An isoleucine on a helix of the target, a TIGR02301 family protein from Bosea, offers its branched, oily side chain to both of the first two helices of a 63-residue minibinder. Every structure and binding change here is a computational model's prediction, not a measurement.

Target sequence: MRLAIVIAFALASPALAQTQTQQNVMTHIARVVALSNKCAALKPNNMILGILMRQHGINLERQPYSDFVVGKGGEYAREIAPLDTAAACAMGRKLYGKAGEKVPDLLRD

Starting binder: MSPDDARRLYARVGRRGRRDMDRRIARGATPESLREALRNSELAAPPPADDEEDRRRRRRRRA

Folding the sequences together gives this model.
Amino acid sequence: MRLAIVIAFALASPALAQTQTQQNVMTHIARVVALSNKCAALKPNNMILGILMRQHGINLERQPYSDFVVGKGGEYAREIAPLDTAAACAMGRKLYGKAGEKVPDLLRD
Amino acid sequence: MSPDDARRLYARVGRRGRRDMDRRIARGATPESLREALRNSELAAPPPADDEEDRRRRRRRRA
């Protein structure tokens, strides 16, 4: 078996590519931040976000994570732009509050 | 919000999360205790944030 096959797999290193789980986590972070910007009463839960980012190897200060989360945040900010503050707060509590439907406890009052 | 402002905002979110993690570790938190805290907010891998189910339904409609 030729060494070239092994080298090709090394060039596709997971350390340079995002996993599906990383993308899901970053998309939730982007949505949480966008909702928090529209609803000052809701704040991102730094404890849970820190655990999620460490567990999934996400560093929002570096590419490709920074570009991904900015892109998703912009998309979601445009989607929720028509909401007034009360509606944004209600959505934030529904999706990410204590019993949040998407991920519990990412946004706190 | 401009893209540059958004990038700075997400960088702050990342730093705050890491700072909170470092503080908890300095106070004696173990990797196991931190995973237990996460369990209360998520039962498994986070579900897809986008409407993946809607994309699958669209693909089935094409067939």
């Amino acid at each position: 078996m030729r060494l070239a096959i092994v080298i090709a797999f090394a060039l596709a290193s997971p350390a340079l590519a995002q996993t599906q789980t990383q993308q899901n986590v970053m998309t939730h972070i982007a949505r949480v931040v966008a909702l928090s910007n529209k609803c000052a009463a809701l704040k991102p839960n730094n404890m849970i976000l820190g655990i999620l980012m460490r567990q999934h190897g996400i560093n929002l200060e570096r590419q490709p994570y920074s570009d991904f989360v900015v892109g998703k945040g912009g998309e979601y900010a445009r989607e929720i732009a028509p909401l007034d503050t009360a509606a944004a707060c209600a959505m934030g509590r529904k999706l990410y509050g204590k019993a949040g439907e998407k991920v519990p406890d990412l946004l706190r009052d | 919000m401009s893209p540059d402002d958004a990038r700075r905002l997400y960088a702050r979110v990342g730093r705050r999360g890491r700072r909170d993690m470092d503080r908890r570790i300095a106070r004696g938190a173990t990797p196991e205790s931190l995973r237990e805290a996460l369990r209360n907010s998520e039962l498994a891998a986070p579900p897809p944030a986008d409407d993946e189910e809607d994309r699958r339904r669209r693909r089935r409609r094409r067939a």

That isoleucine is target I51. The binder's first helix also reaches a hydrophobic patch around target V33 and V70, and forms salt bridges with target E61 and D67. Each trial swaps binder residues in the reference, the best design so far, and only a predicted improvement replaces it. The partners named for a binder residue always belong to the target.

Trial 1: M21, in the first helix, lies against target G50, I51 and R54. What does M21V do?

Prediction: The swap is predicted to boost binding greatly and gives a new reference. Valine keeps G50 and I51 but leaves R54. A short, rigid side chain probably suits the close approach that a target glycine allows.

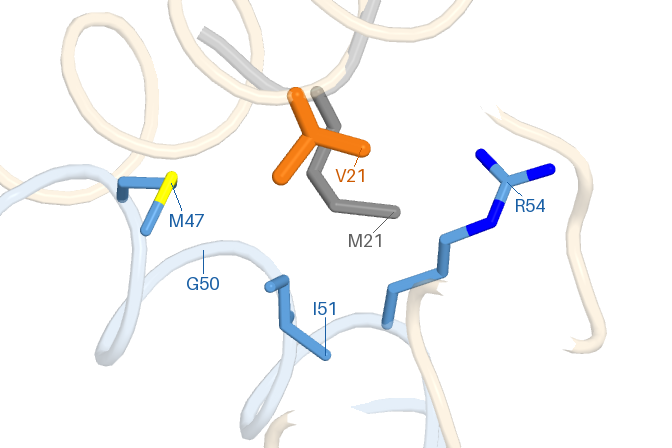
M21V beside target G50, I51 and R54, with the old side chain gray, the new one orange and the target blue. The close-ups each come from a single predicted structure, whose polar contacts are dashed; the discussion ignores those that don't recur across predictions.

Trial 2: In the second helix, P31 has no steady partner, while L38 touches target I51, L52 and Q55. How do P31F and L38V fare together?

Prediction: Predicted affinity decreases. The binder docks differently, with F31 on N46, L49 and M53, and V38 on V33, A34 and G73. This rearrangement obscures what either swap would do in the original orientation.

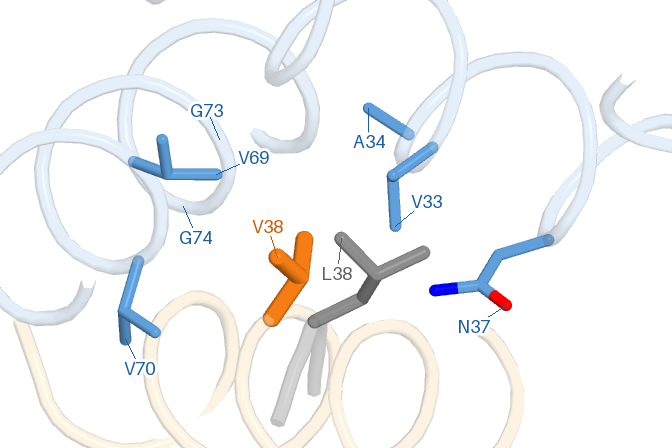
L38V near target V33, A34 and G73, with the old binder overlaid on the new pose.

Trial 3: Y10, in the first helix, rests on target A30, V33, V69 and V70. What follows from Y10F?

Prediction: Predicted affinity holds level. Phenylalanine adds I29 and L60, suggesting that this oily patch needs no hydroxyl. Elsewhere, binder R55 nears target K102, a like charge that may offset any gain.

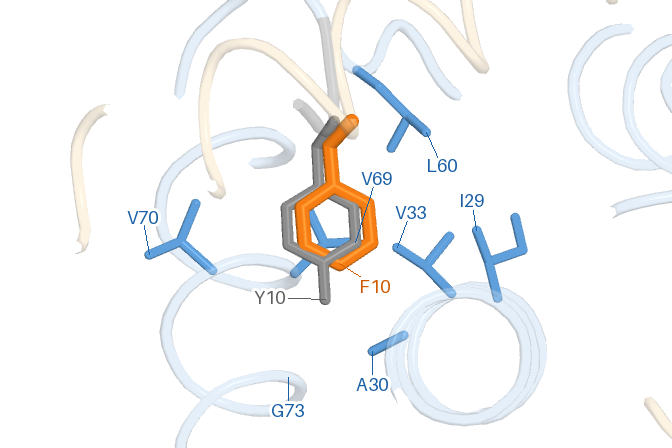
Y10F among target I29, A30, V33, L60, V69 and V70.

Trial 4: In the first helix, A6 touches target V70, and G14 grazes M53 and L60. What about A6S with G14H?

Prediction: Modelled binding hardly changes. S6 keeps V70, while H14 meets M53, N59, L60 and E61 and hydrogen-bonds to the L60 backbone. Why these additions bring no benefit is unclear.

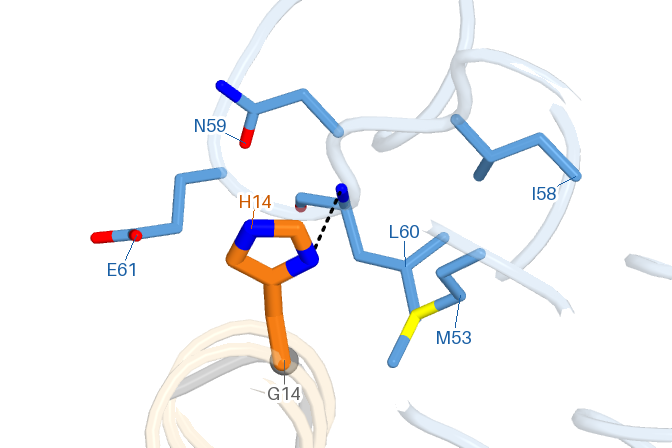
G14H beside target M53, N59, L60 and E61.

Trial 5: Y10 occupies its patch, V21 meets target G50 and I51, S41 is free, and loop residue A49 touches T27 and R31. How does the set Y10F, V21F, S41D and A49R perform?

Prediction: It is predicted to impair binding severely. F10 stays in the patch, F21 reaches R54 and D41 finds no partner. R49 loses the alanine's contacts, including a backbone hydrogen bond to R31. Repulsion from that arginine or excess bulk at position 21 could be responsible.

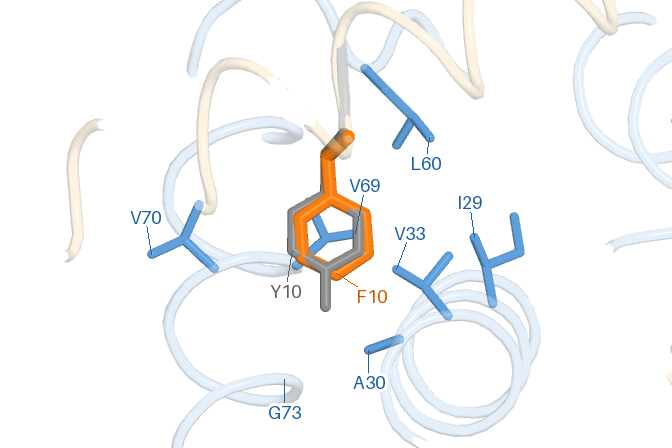
Y10F near target I29, A30, V33, V69 and V70.

Trial 6: Y10 sits as before, and P31, E42 and A45 in the second helix lack steady partners. What comes of Y10F, P31F, E42D and A45V?

Prediction: Predicted affinity increases, and all four swaps enter the reference. F10 adds I29 and L60, F31 covers I51, R54 and Q55, D42 brushes P104, and V45 skims N24 and V25. Burying more of I51 under a ring is a plausible benefit, though no swap is isolated.

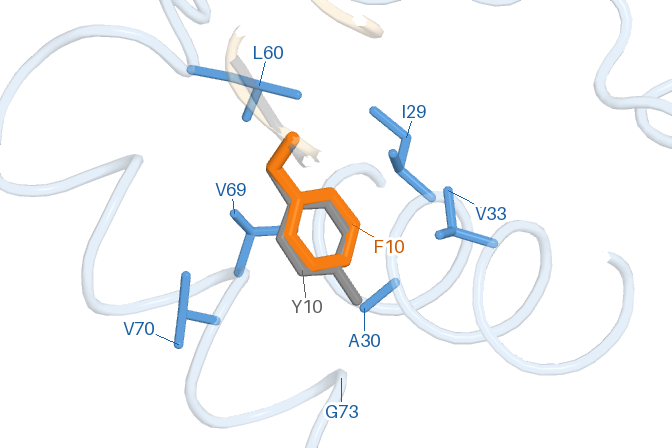
Y10F with target I29, A30, V33, L60, V69 and V70.

Trial 7: A11 lies at the fringe of target L60 and E61, and F31 covers I51, R54 and Q55. What happens with A11F and F31N?

Prediction: The pair is predicted to diminish binding sharply. N31 loses its hold, while F11 settles against L60 and E61 and binder R15 stops leaning on E61. Either the missing ring or the added one may be costly.

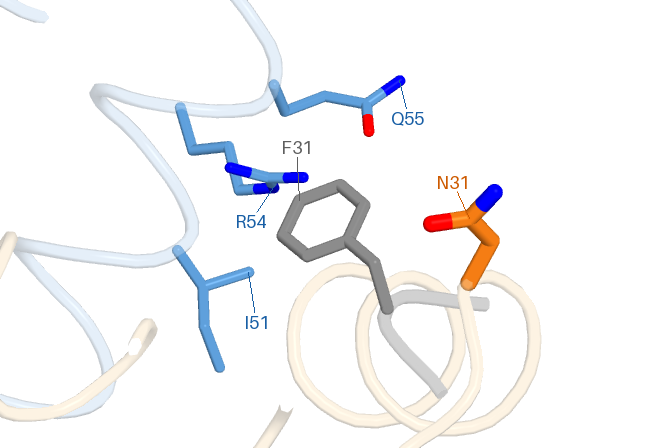
F31N beside target I51, R54 and Q55.

Trial 8: D20, in the first helix, touches target M47, and S41, in the second, grazes P104. Where do D20E and S41Q lead?

Prediction: They are predicted to improve binding and are carried forward. E20 spans N46 and M47, while Q41 has no steady partner. Glutamate's longer reach may help, as may the greater helix preference of both new residues.

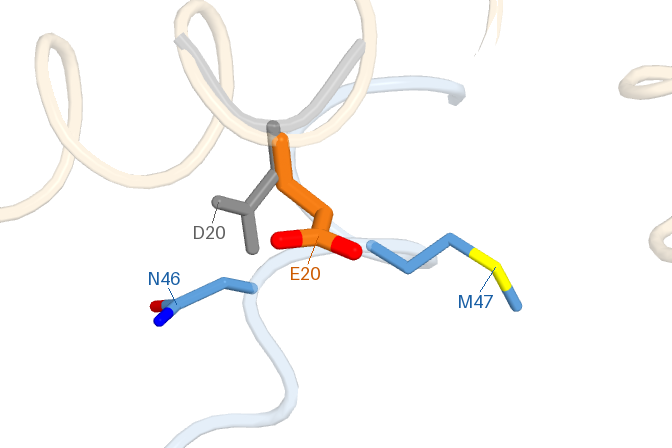
D20E beside target N46 and M47.

Trial 9: Loop residue P48 touches target N24, and D54, in the third helix, has no partner. What is the effect of P48A with D54E?

Prediction: Predicted affinity stays about the same. Neither new residue makes steady contact, so the proline's touch on N24 appears dispensable.

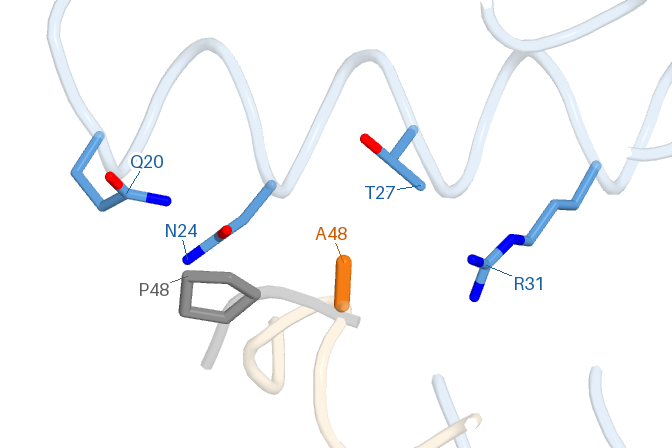
P48A near target N24, T27 and R31.

Trial 10: In the second helix, R35 brushes target I51 and Q55, and P46 rests against K102. How do R35V and P46F play out?

Prediction: Predicted affinity decreases steeply, and the model cannot place the binder reliably. The lost contacts seem too light to explain this. Valine, a poorer helix former than arginine, might unsettle the helix.

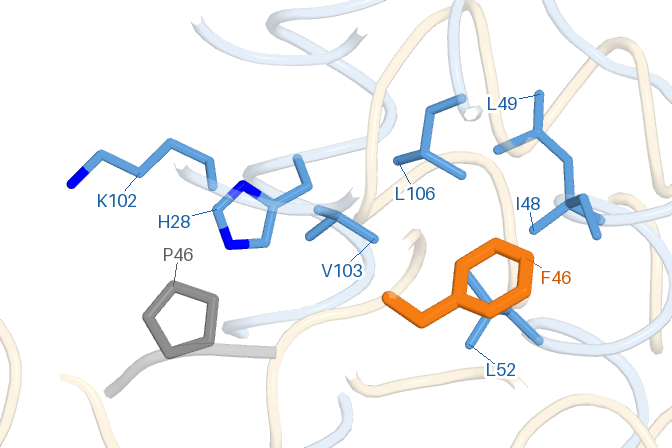
P46F near target H28, K102 and V103, overlaid on the earlier design's pose.

Trial 11: F10 fills the patch at target V33, V21 and F31 share I51, and V45 skims N24, V25, H28 and V103. What results from F10H, V21T, F31Y and V45Y?

Prediction: The set is predicted to impair binding heavily, leaving no dependable docking arrangement. Each swap brings a polar group toward a partly oily surface, a likely burden that cannot be pinned on any one.

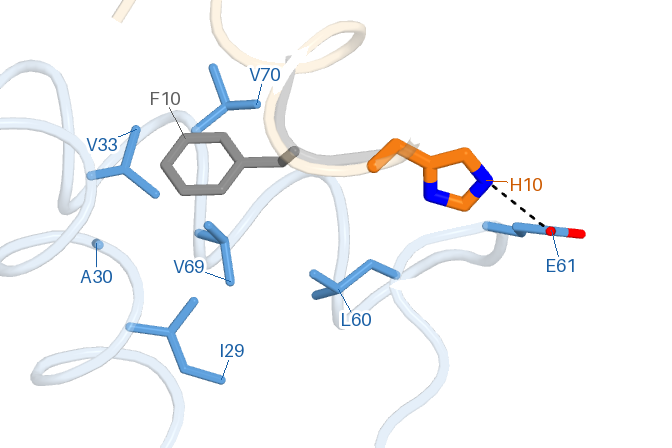
F10H among target I29, A30, V33, V69 and V70.

Trial 12: R35 borders target I51 and Q55, and P48 touches N24. What if R35V is paired with P48A?

Prediction: Predicted affinity decreases drastically, and the binder's position is uncertain. Since P48A is tolerated in trial 9, suspicion falls on R35V, shared with trial 10. Arginine may matter for the helix or the binder's charge.

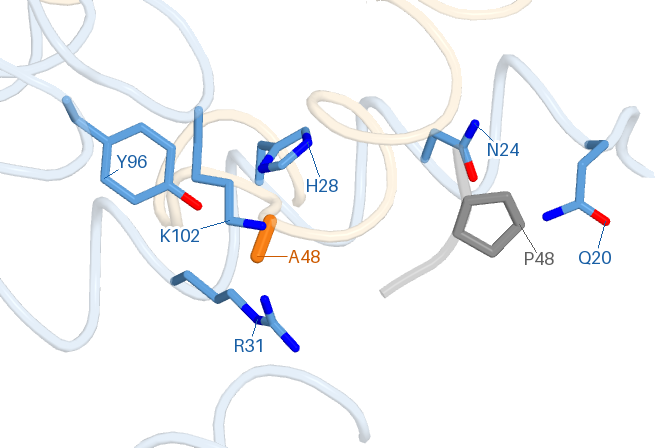
P48A near target N24, H28 and R31, overlaid on the earlier design's pose.

Trial 13: A6 touches target V70, R18 forms a salt bridge with E61, I25 grazes R54, and F31 covers I51, R54 and Q55. How do A6P, R18L, I25V and F31N fare?

Prediction: They are predicted to diminish binding greatly. P6 keeps V70, L18 trades the salt bridge for M53 and R54, and binder V25 and N31 lack partners. F31N again accompanies a large loss, although the broken bridge or a proline within the helix could contribute.

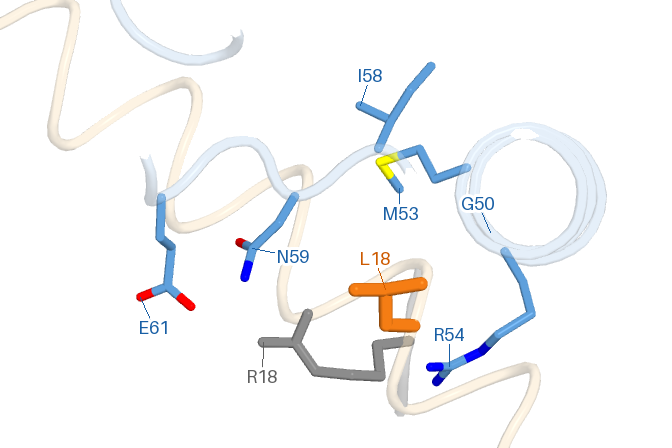
R18L beside target M53, R54 and E61.

Trial 14: P46 rests against target K102. What does P46F do alone?

Prediction: Modelled binding is essentially unchanged. The ring finds N24, V25 and V103 while binder P48 leaves N24, perhaps an even exchange. This further implicates R35V in trial 10.

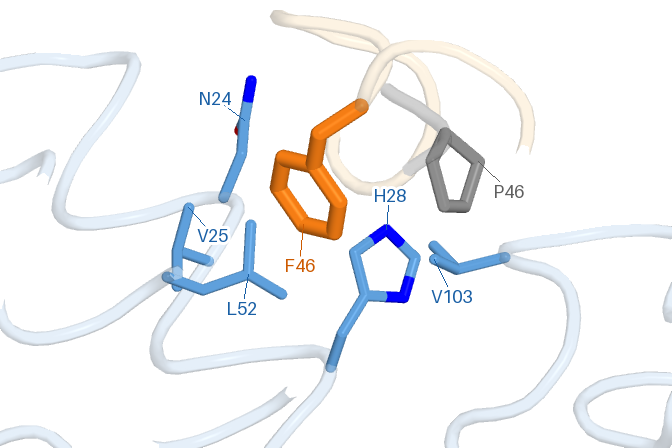
P46F near target N24, V25 and V103, with the old binder overlaid on the new pose.

Trial 15: P46 touches target K102, and P48 touches N24. What happens when P46F joins P48A?

Prediction: Predicted affinity again stays level. F46 meets target T21 and hydrogen-bonds through backbone to N24, which A48 only grazes. Binder A49 gains T27 and a backbone hydrogen bond to R31. This segment seems to have several comparable arrangements.

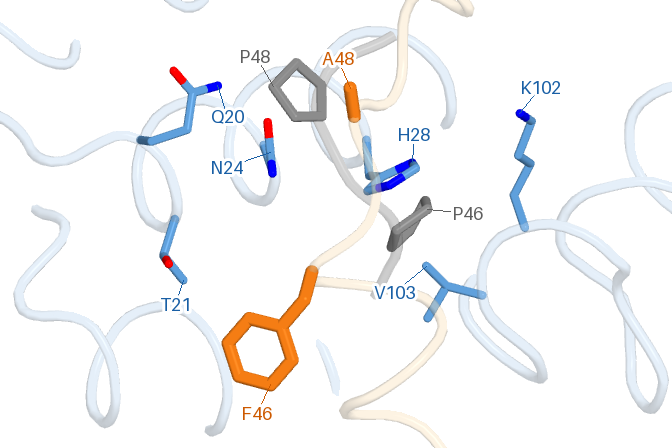
P46F and P48A near target T21, N24 and H28.

Trial 16: F10 contacts target I29, A30, V33, V69 and V70, and L34, in the second helix, touches I51. What do F10L and L34I bring?

Prediction: A large decrease in predicted affinity follows, with no trustworthy placement. Both swaps remain hydrophobic, so shape probably matters: leucine may underfill the patch, or isoleucine may fit poorly against I51.

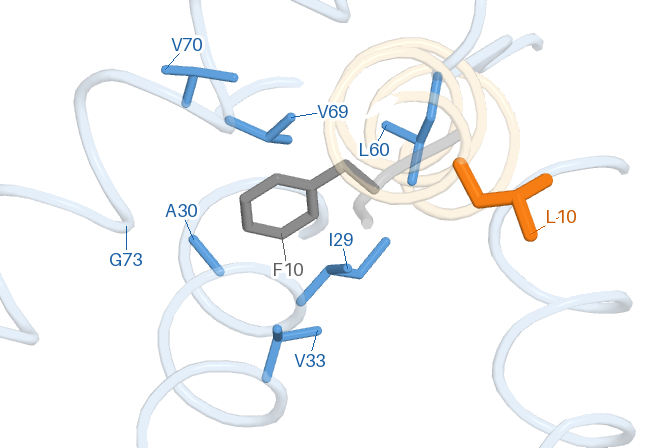
F10L near target A30, V33 and V70, overlaid on the earlier design's pose.

Trial 17: L38 lies against target I48 and I51, and P46 against K102. What about L38V with P46F?

Prediction: The pair is predicted to boost binding and joins the reference. V38 keeps both isoleucines, F46 meets target T21 and N24, and binder Q41 gains I48 and V103. As P46F alone is neutral, valine likely contributes, perhaps by letting the helix settle closer. Its different showing in trial 2 suggests that any benefit depends on context.

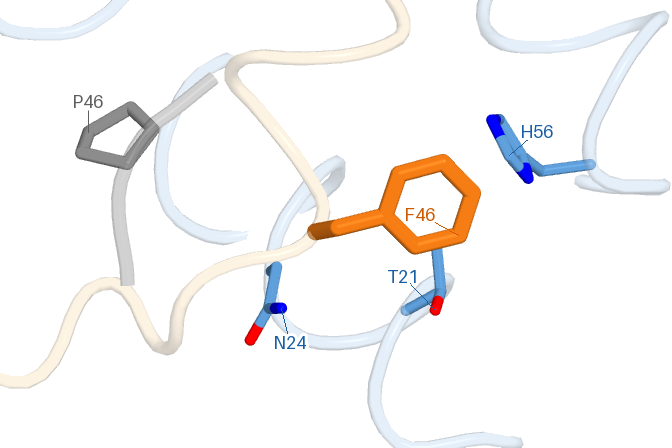
P46F near target T21 and N24, with the old binder overlaid on the new pose.

Trial 18: V13, in the first helix, lightly touches target I29, V33, L49, M53 and L60. What does V13Y do?

Prediction: It is predicted to impair binding severely, and no reliable complex emerges. Light contact need not mean spare room, and tyrosine is probably too large or too polar for this hollow.

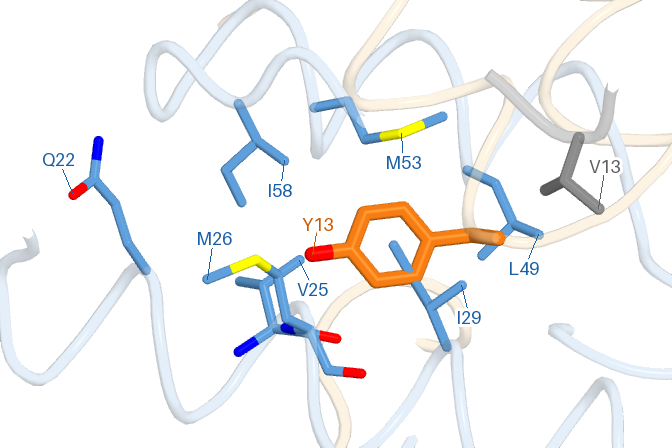
V13Y near target I29, L49 and M53, overlaid on the earlier design's pose.

Trial 19: Q41 now lies along target I48, L52 and V103 and hydrogen-bonds to the P104 backbone. What follows from Q41S?

Prediction: Predicted affinity decreases. Serine has no steady partner, and hydrogen bonds from binder D42 to H56 and binder V45 to N24 also vanish. Glutamine's length and amide apparently brace this end of the helix.

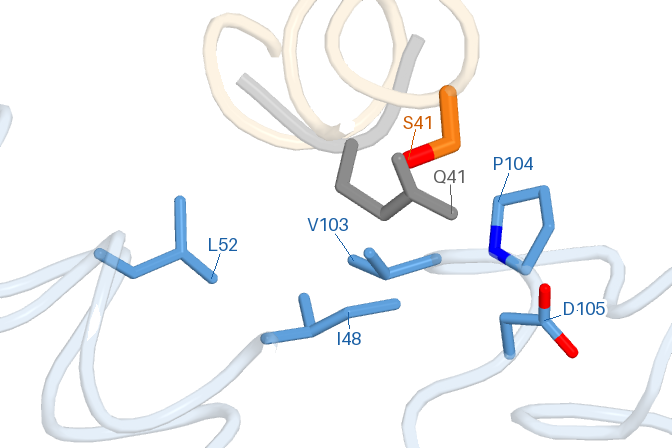
Q41S near target I48, L52, V103 and P104.

The best design comes from trial 17 and carries Y10F, D20E, M21V, P31F, L38V, S41Q, E42D, A45V and P46F. Its predicted affinity is far above the start's, and its interface is modelled with confidence.

Final binder: MSPDDARRLFARVGRRGRREVDRRIARGATFESLREAVRNQDLAVFPPADDEEDRRRRRRRRA

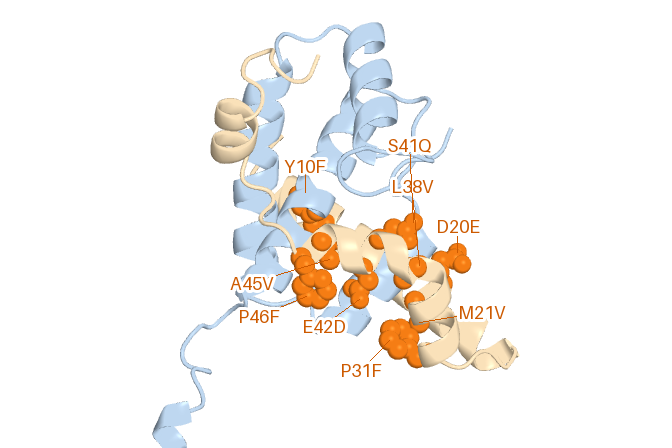
The final complex, with the target pale blue, the binder pale orange and side chains that differ from the start as orange spheres.

For this target, the predictions favor fitted hydrophobic contacts in two places. The patch around target V33 and V70 takes phenylalanine or tyrosine at binder position 10, with a compact valine at 13. Target I51 is best served by valine at 21, phenylalanine at 31, leucine at 34 and, in this setting, valine at 38. At position 41, a long polar side chain such as glutamine can cross target I48 and L52 to reach the P104 backbone. Binder R7, R15 and R18 complement target D67 and E61, though none is tested alone, while positions 46 and 48 appear more forgiving.

The predictions argue most directly against tyrosine at 13 and serine at 41. With less certainty, because the swaps come in groups, they also discourage valine at 35, asparagine at 31, nonaromatic or more polar replacements at 10, and a bulky or polar residue at 21.